Q: What surface does this minibinder cover on its target, a DUF4318 domain-containing protein from the Terrabacteria group?

Target: MTEPTYILIRESSNESGYTAHPFPTETSAYAAMDCMVESDTAAIETTYHLSPRVEQVSSYKTQLIFDTIIAESDMTVKITYSVYAIEK

Starting binder: SLLERFIRAHRRLRRLRRRIQQEGLFEDEELLEEYYRVWEEVLRLADEIEADEELSRLFTIYRLKRGGAVVVQGENEAYVIPPRDDIYQ

The two are predicted to dock like this:
Amino acid sequence: MTEPTYILIRESSNESGYTAHPFPTETSAYAAMDCMVESDTAAIETTYHLSPRVEQVSSYKTQLIFDTIIAESDMTVKITYSVYAIEK
Amino acid sequence: SLLERFIRAHRRLRRLRRRIQQEGLFEDEELLEEYYRVWEEVLRLADEIEADEELSRLFTIYRLKRGGAVVVQGENEAYVIPPRDDIYQ
């Protein structure tokens, strides 16, 4: 395996932690981001019966956003996907 | 232990970030100062993990080019120290 040069970070406002996914190239990191956004969109549609919004917040950051009711409270859930270059 | 101190500081960092972002407290200078102090502390602890003979075998440290961000990656867990400006995201 080649040394990773980019890392994809996923964080959900409704989850306790991050996941981090290193990649050998910038292209592979962004391809993985697109795959995760698609997979998470499908999971949200199945779980909550709604379509989340997809917003490109910046050149390196994408968000999935949806509103739902959790524990009798209205909540906005944001899943943030960020790609960063790794310093040598 | 060093690892316990790192995990505790990282947890505090996440709680502060959530509180500031969810409650819109971007004008609370004392709270923001606390956030940046803990942010720097978590980074110092990550440096110590990287220098530790035992822990550096268990965790891979990725330093990111944006804003001093770091990922501390273990076999079954990851700890993300976000870029300094991430609080405004």

A: Mostly strands. Target Ile7, Ile9, Tyr18, Tyr84 and Ile86 offer nonpolar surface, Ala85 and Glu87 offer backbone hydrogen bonds, and Glu11 and Lys61 offer charges. All structures and binding effects here are computed, not measured. Each variant is compared with the incumbent, the best design so far.

Q: Should I expect R63Y, R66M and A78G to boost binding?

A: No, expect a steep decline. Originally, binder Arg63 pairs backbones with target Glu87, binder Arg66 rests against target Tyr60 and Tyr84, and binder Ala78 grazes target Tyr18 and Ala20. The variant cannot be placed reliably. Glycine may loosen the binder's third strand, but no substitution can be singled out.

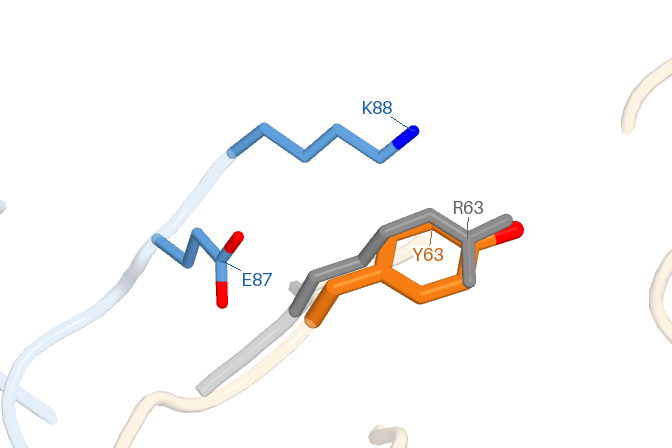
R63Y beside target Glu87 and Lys88, with the old side chain gray, the new one orange and target residues blue. The close-ups each come from a single predicted structure, whose polar contacts are dashed; the text goes by what most predictions agree on, which may be fewer bonds.

Q: Tell me what R17M does to affinity.

A: It lowers predicted affinity sharply. Arg17, in the binder's first helix, forms a salt bridge with target Glu11, while uncharged methionine finds no lasting partner. Losing that charge pair plausibly matters in this design.

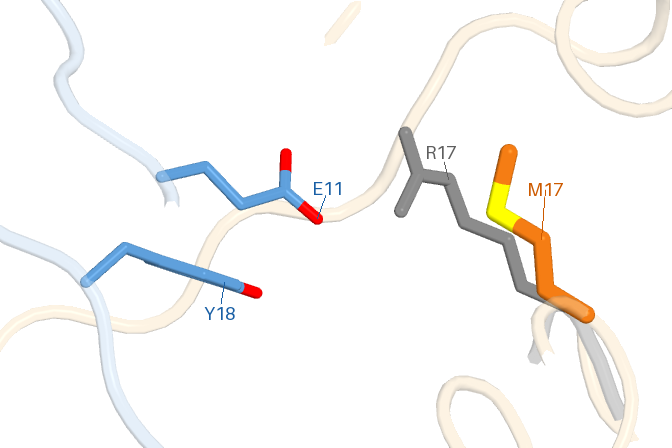
R17M near target Glu11 and Tyr18.

Q: Do K65R and P83V strengthen or weaken the complex?

A: They weaken the modelled complex. Both sit in binder loops. Arg65 keeps lysine's backbone bond to target Ala85 but loses its packing against target Ile86, and Val83 gives up proline's contact with target Tyr84. The salt bridge from binder Asp86 to target Lys61 also goes. Either substitution could be responsible.

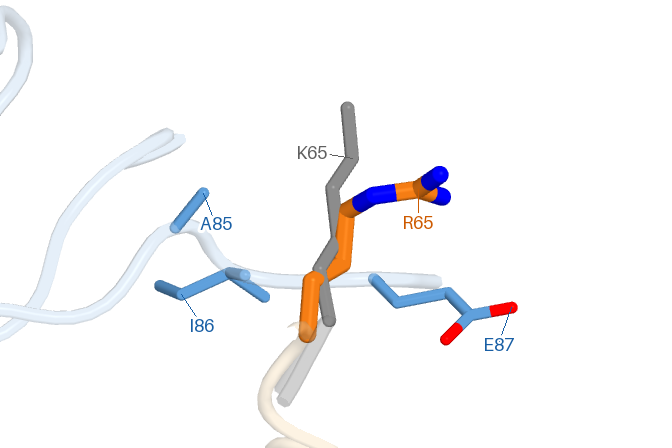
K65R alongside target Ala85, Ile86 and Glu87.

Q: Does L58R leave the target bound more firmly than the incumbent does?

A: Yes, more firmly by prediction, so this variant becomes the incumbent. Position 58, in the binder's third helix, makes no consistent contact with the target as leucine or arginine, so the contacts don't explain the gain.

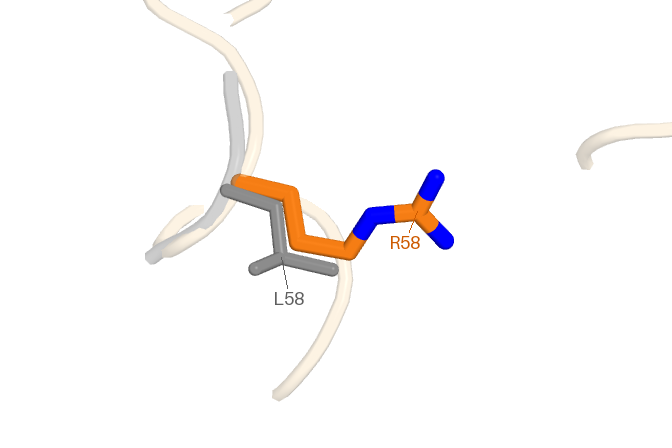
L58R, with no target residue near enough to draw.

Q: What is your verdict on R17M with Q22N: help, hindrance or neither?

A: Neither, in the predictions, and the incumbent stays. Binder position 17 again loses its bridge to target Glu11, while position 22, in the same helix, engages nothing on the target either way. Binder Gln73 gains a hydrogen bond to the backbone of target Ala20, which might compensate. The cost of losing Arg17 seems to depend on the surrounding sequence.

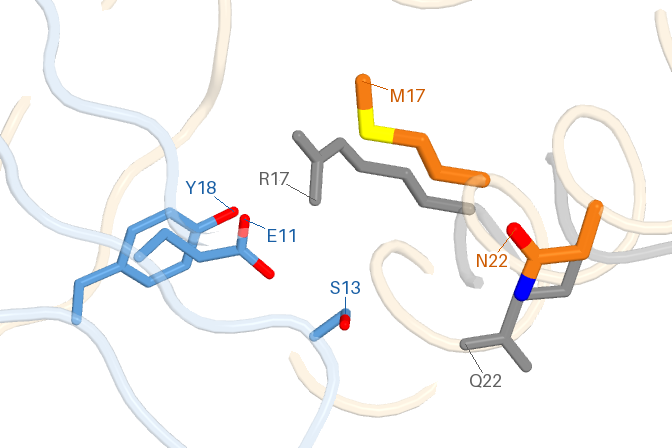
R17M and Q22N, with target Glu11, Ser13 and Tyr18.

Q: After Q22N, Q73L and R84A, does the binder attach better?

A: Yes, it is predicted to attach better, and all three carry forward. Gln73, in the binder's second strand, only brushes target Ala20 beforehand, and none of the new residues holds the target steadily. Elsewhere, binder Arg18 gains a salt bridge with target Glu11, and binder Arg14 adds contacts with target Glu15 and Ser16, while binder Leu64 and Lys65 lose some packing. The benefit may be indirect, through a better-seated first helix.

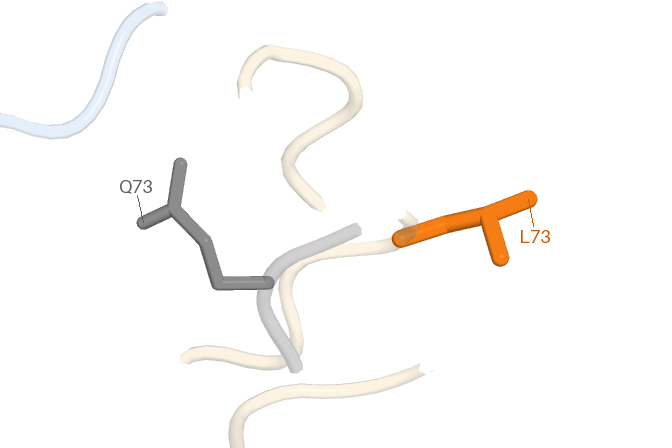
Q73L, with the old binder overlaid on the new pose and no target residue close enough to show.

Q: Is a boost likely from R17M with I49V?

A: No, expect about the same binding, so neither is kept. Binder Arg17 bridges to target Glu11 but also lies near the positive target Lys61, so methionine may remove a repulsion along with an attraction. Position 49, in the binder's second helix, stays out of steady contact. Binder Arg66 and Asp86 gain contacts with target Tyr60, perhaps offsetting those that binder Arg14 and Arg18 lose.

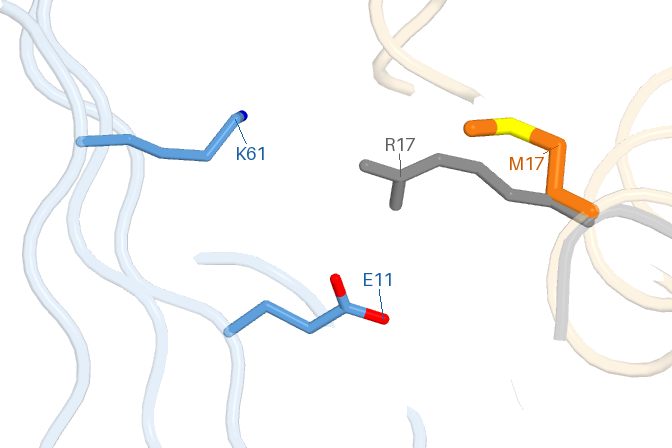
R17M with target Glu11 and Lys61.

Q: What do H10A and Y79A do to affinity?

A: They raise computed affinity, and both join the incumbent. In the binder's first helix, His10 lies against target Tyr18, and alanine drops that contact. Binder position 79, in the third strand, has no stable target partner either way, but its neighbor Ala78 now pairs backbones with target Tyr18. Binder Arg14 gains a bond to target Ser12, and binder Arg18 trades its target partners Glu11, Ser12 and Glu15 for Ser13. Smaller side chains may let the strand settle closer, though neither substitution is tested alone.

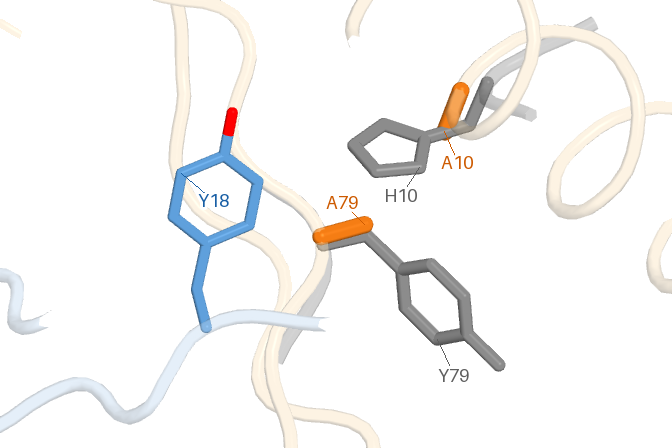
H10A and Y79A, shown with target Tyr18.

Q: Does N76T make the complex stronger or weaker?

A: Neither, as modelled, and it is not adopted. Asn76, in a binder loop, skims target Tyr18 and Thr19. Threonine nestles against target Thr19 and His21 and pairs backbones with target Ala20, but binder Ala78 loses its packing on target Tyr18. The changes may cancel.

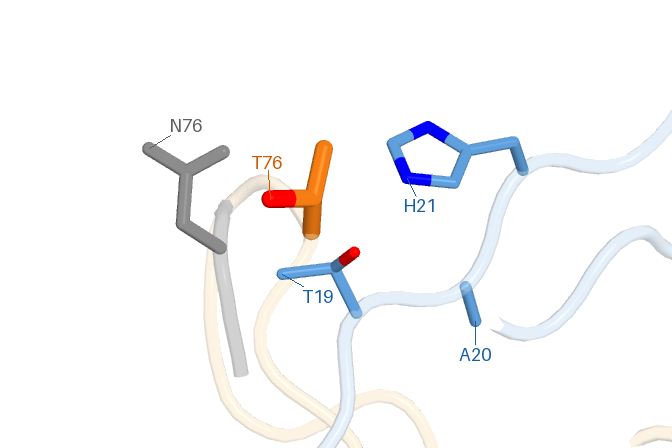
N76T beside target Thr19, Ala20 and His21.

Q: Is the target held more firmly with R14H and D86Y?

A: No, far less firmly, the prediction says. Binder Arg14 bridges to target Glu11 and hydrogen-bonds to the backbone of target Ser12, Glu15 and Ser16. Shorter, mostly neutral histidine loses those bonds, though it makes one to target Tyr18. In the binder's tail, Tyr86 loses aspartate's bridge to target Lys61 and hydrogen bonds to target Tyr60 and Tyr84. Both polar networks suffer, so the blame can't be divided.

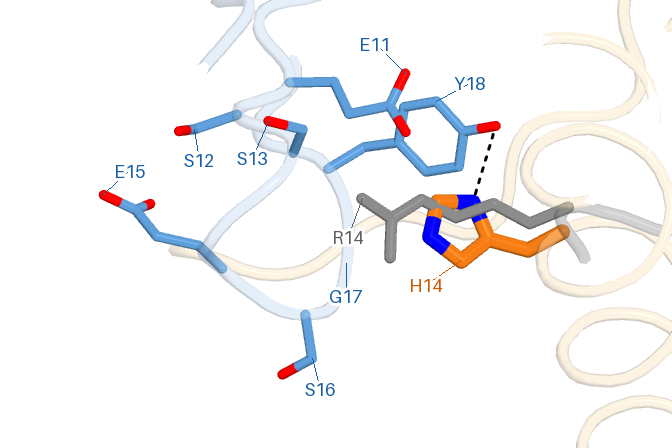
R14H among target Glu11, Ser12, Glu15, Ser16 and Tyr18.

Q: Are R17E, Y62E and D86Y a help or a hindrance?

A: A large predicted hindrance. Binder Glu17 loses arginine's bonds to target Glu11 and Tyr18, and Glu11 may repel it. Tyr62, in the binder's first strand, covers target Pro4, Ile7, Pro22 and Ile86, whereas glutamate, ill suited to that greasy patch, reaches only Ile86. Binder Tyr86 again lacks aspartate's polar bonds. Any of these could contribute.

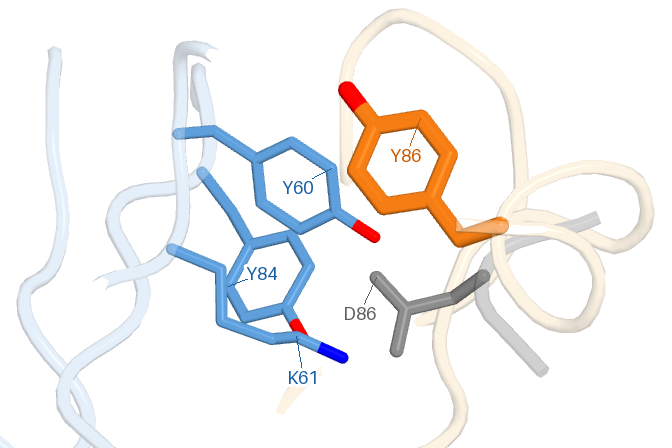
D86Y near target Tyr60, Lys61 and Tyr84.

Q: Does the binder attach better after Y62N, L64N and V70L?

A: No, it is expected to attach much less well. In the incumbent, binder Tyr62 covers its nonpolar patch, binder Leu64 meets target Tyr84, and binder Val70 sits on target Ile7 and Ile9. The variant has no dependable bound arrangement. Small polar asparagines probably cover this surface poorly, though the larger leucine could also crowd it.

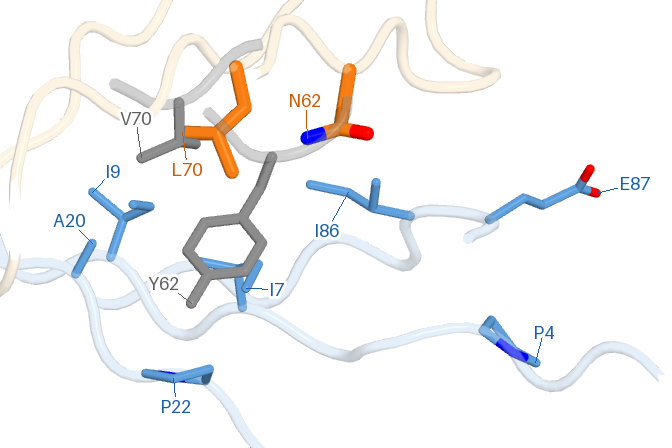
V70L and Y62N, with target residues including Pro4, Ile7, Ile9, Pro22 and Ile86.

Q: Should I expect a boost from L64R and A78G?

A: No, expect a large drop. The substitutions fall in the binder's first and third strands, where Leu64 contacts target Tyr84 and Ala78 pairs with target Tyr18. The variant's placement is too uncertain to read new contacts. Added charge and a floppier strand are both plausible causes.

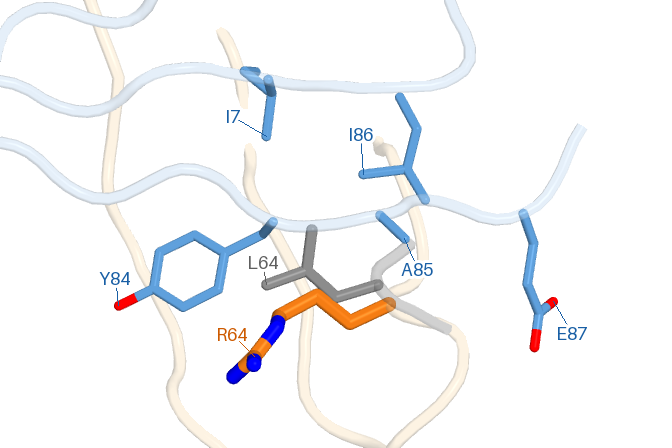
L64R with target Ile7, Tyr84, Ala85, Ile86 and Glu87.

Q: What does L64K alone do to affinity?

A: It lowers predicted affinity greatly. Lysine still lies against target Tyr84, and binder Arg63 and Lys65 even gain packing, so lost contacts don't explain it. A reasonable inference is that this site disfavors polar or charged groups, which also fits the variants carrying asparagine and arginine here.

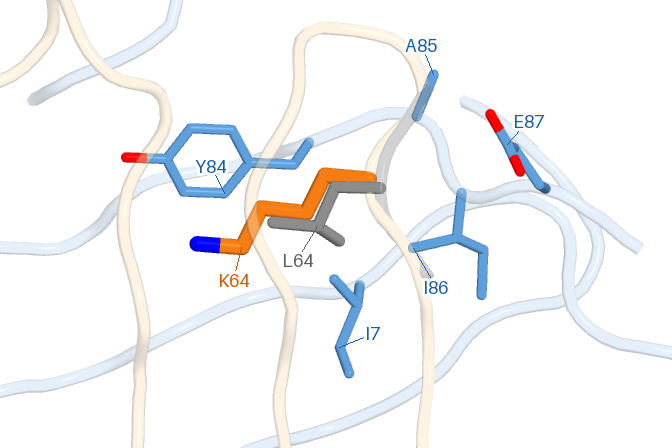
L64K with target Ile7, Tyr84, Ala85, Ile86 and Glu87.

Q: Does A78M strengthen or weaken the complex?

A: It weakens the computed complex. Methionine spreads over target Tyr18, Thr19 and Ala20, but alanine's backbone bond to Tyr18 disappears, and binder Arg14 and Arg18 rearrange their bonds. The extra bulk may hold the strands apart.

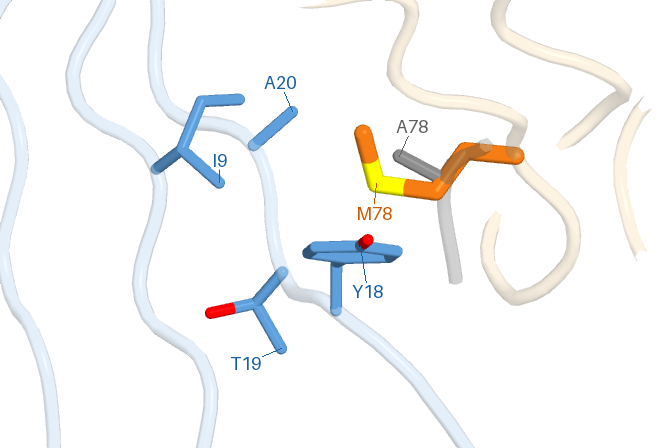
A78M near target Ile9, Tyr18, Thr19 and Ala20.

Q: Does R66H leave the target bound more firmly?

A: No, about as firmly by prediction, and the incumbent stands. Arg66, in a binder loop, now only grazes target Tyr60, and histidine makes no lasting contact, so there seems little to lose.

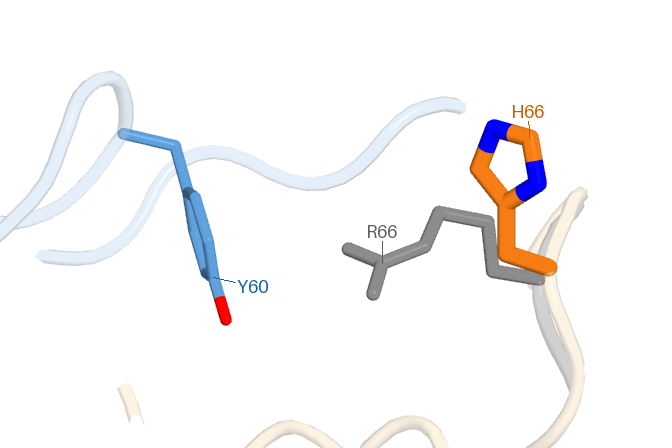
R66H with target Tyr60.

Q: Which design comes out best overall?

A: The one carrying H10A, Q22N, L58R, Q73L, Y79A and R84A. It is predicted to bind far better than the start, with a confidently modelled interface, although none of those new side chains steadily touches the target.

Final binder: SLLERFIRAARRLRRLRRRIQNEGLFEDEELLEEYYRVWEEVLRLADEIEADEELSRRFTIYRLKRGGAVVVLGENEAAVIPPADDIYQ

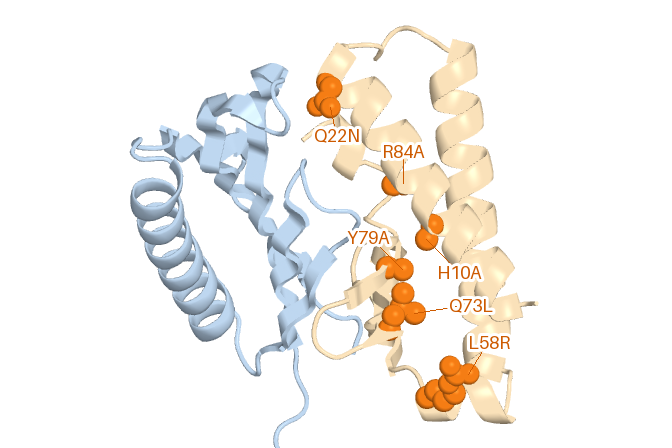
The final complex, with the target pale blue, the binder pale orange and side chains that differ from the start as orange spheres.

Q: What does this target want from a binder?

A: The predictions favor nonpolar packing supported by charge pairs and backbone bonds. Binder Tyr62 supplies a ring for the patch around target Ile7 and Pro22, binder Leu64 and Pro83 meet target Tyr84, and binder Val70 and Val80 cover target Ile9. Binder positions 63, 65 and 78 pair backbones with the target, and small alanine suits 78.

They also favor binder arginines at 14 and 17 facing target Glu11, though methionine at 17 is tolerated in some variants, and aspartate at 86 facing target Tyr60, Lys61 and Tyr84. The evidence for binder positions 14, 62 and 86 comes from contacts and combined substitutions only.

The clearest things to avoid are positive charge at binder position 64 and bulk at 78. Glycine at 78, small polar or acidic residues at 62, glutamate at 17, histidine at 14 and tyrosine at 86 are also suspect, since each appears only in variants predicted to bind far worse.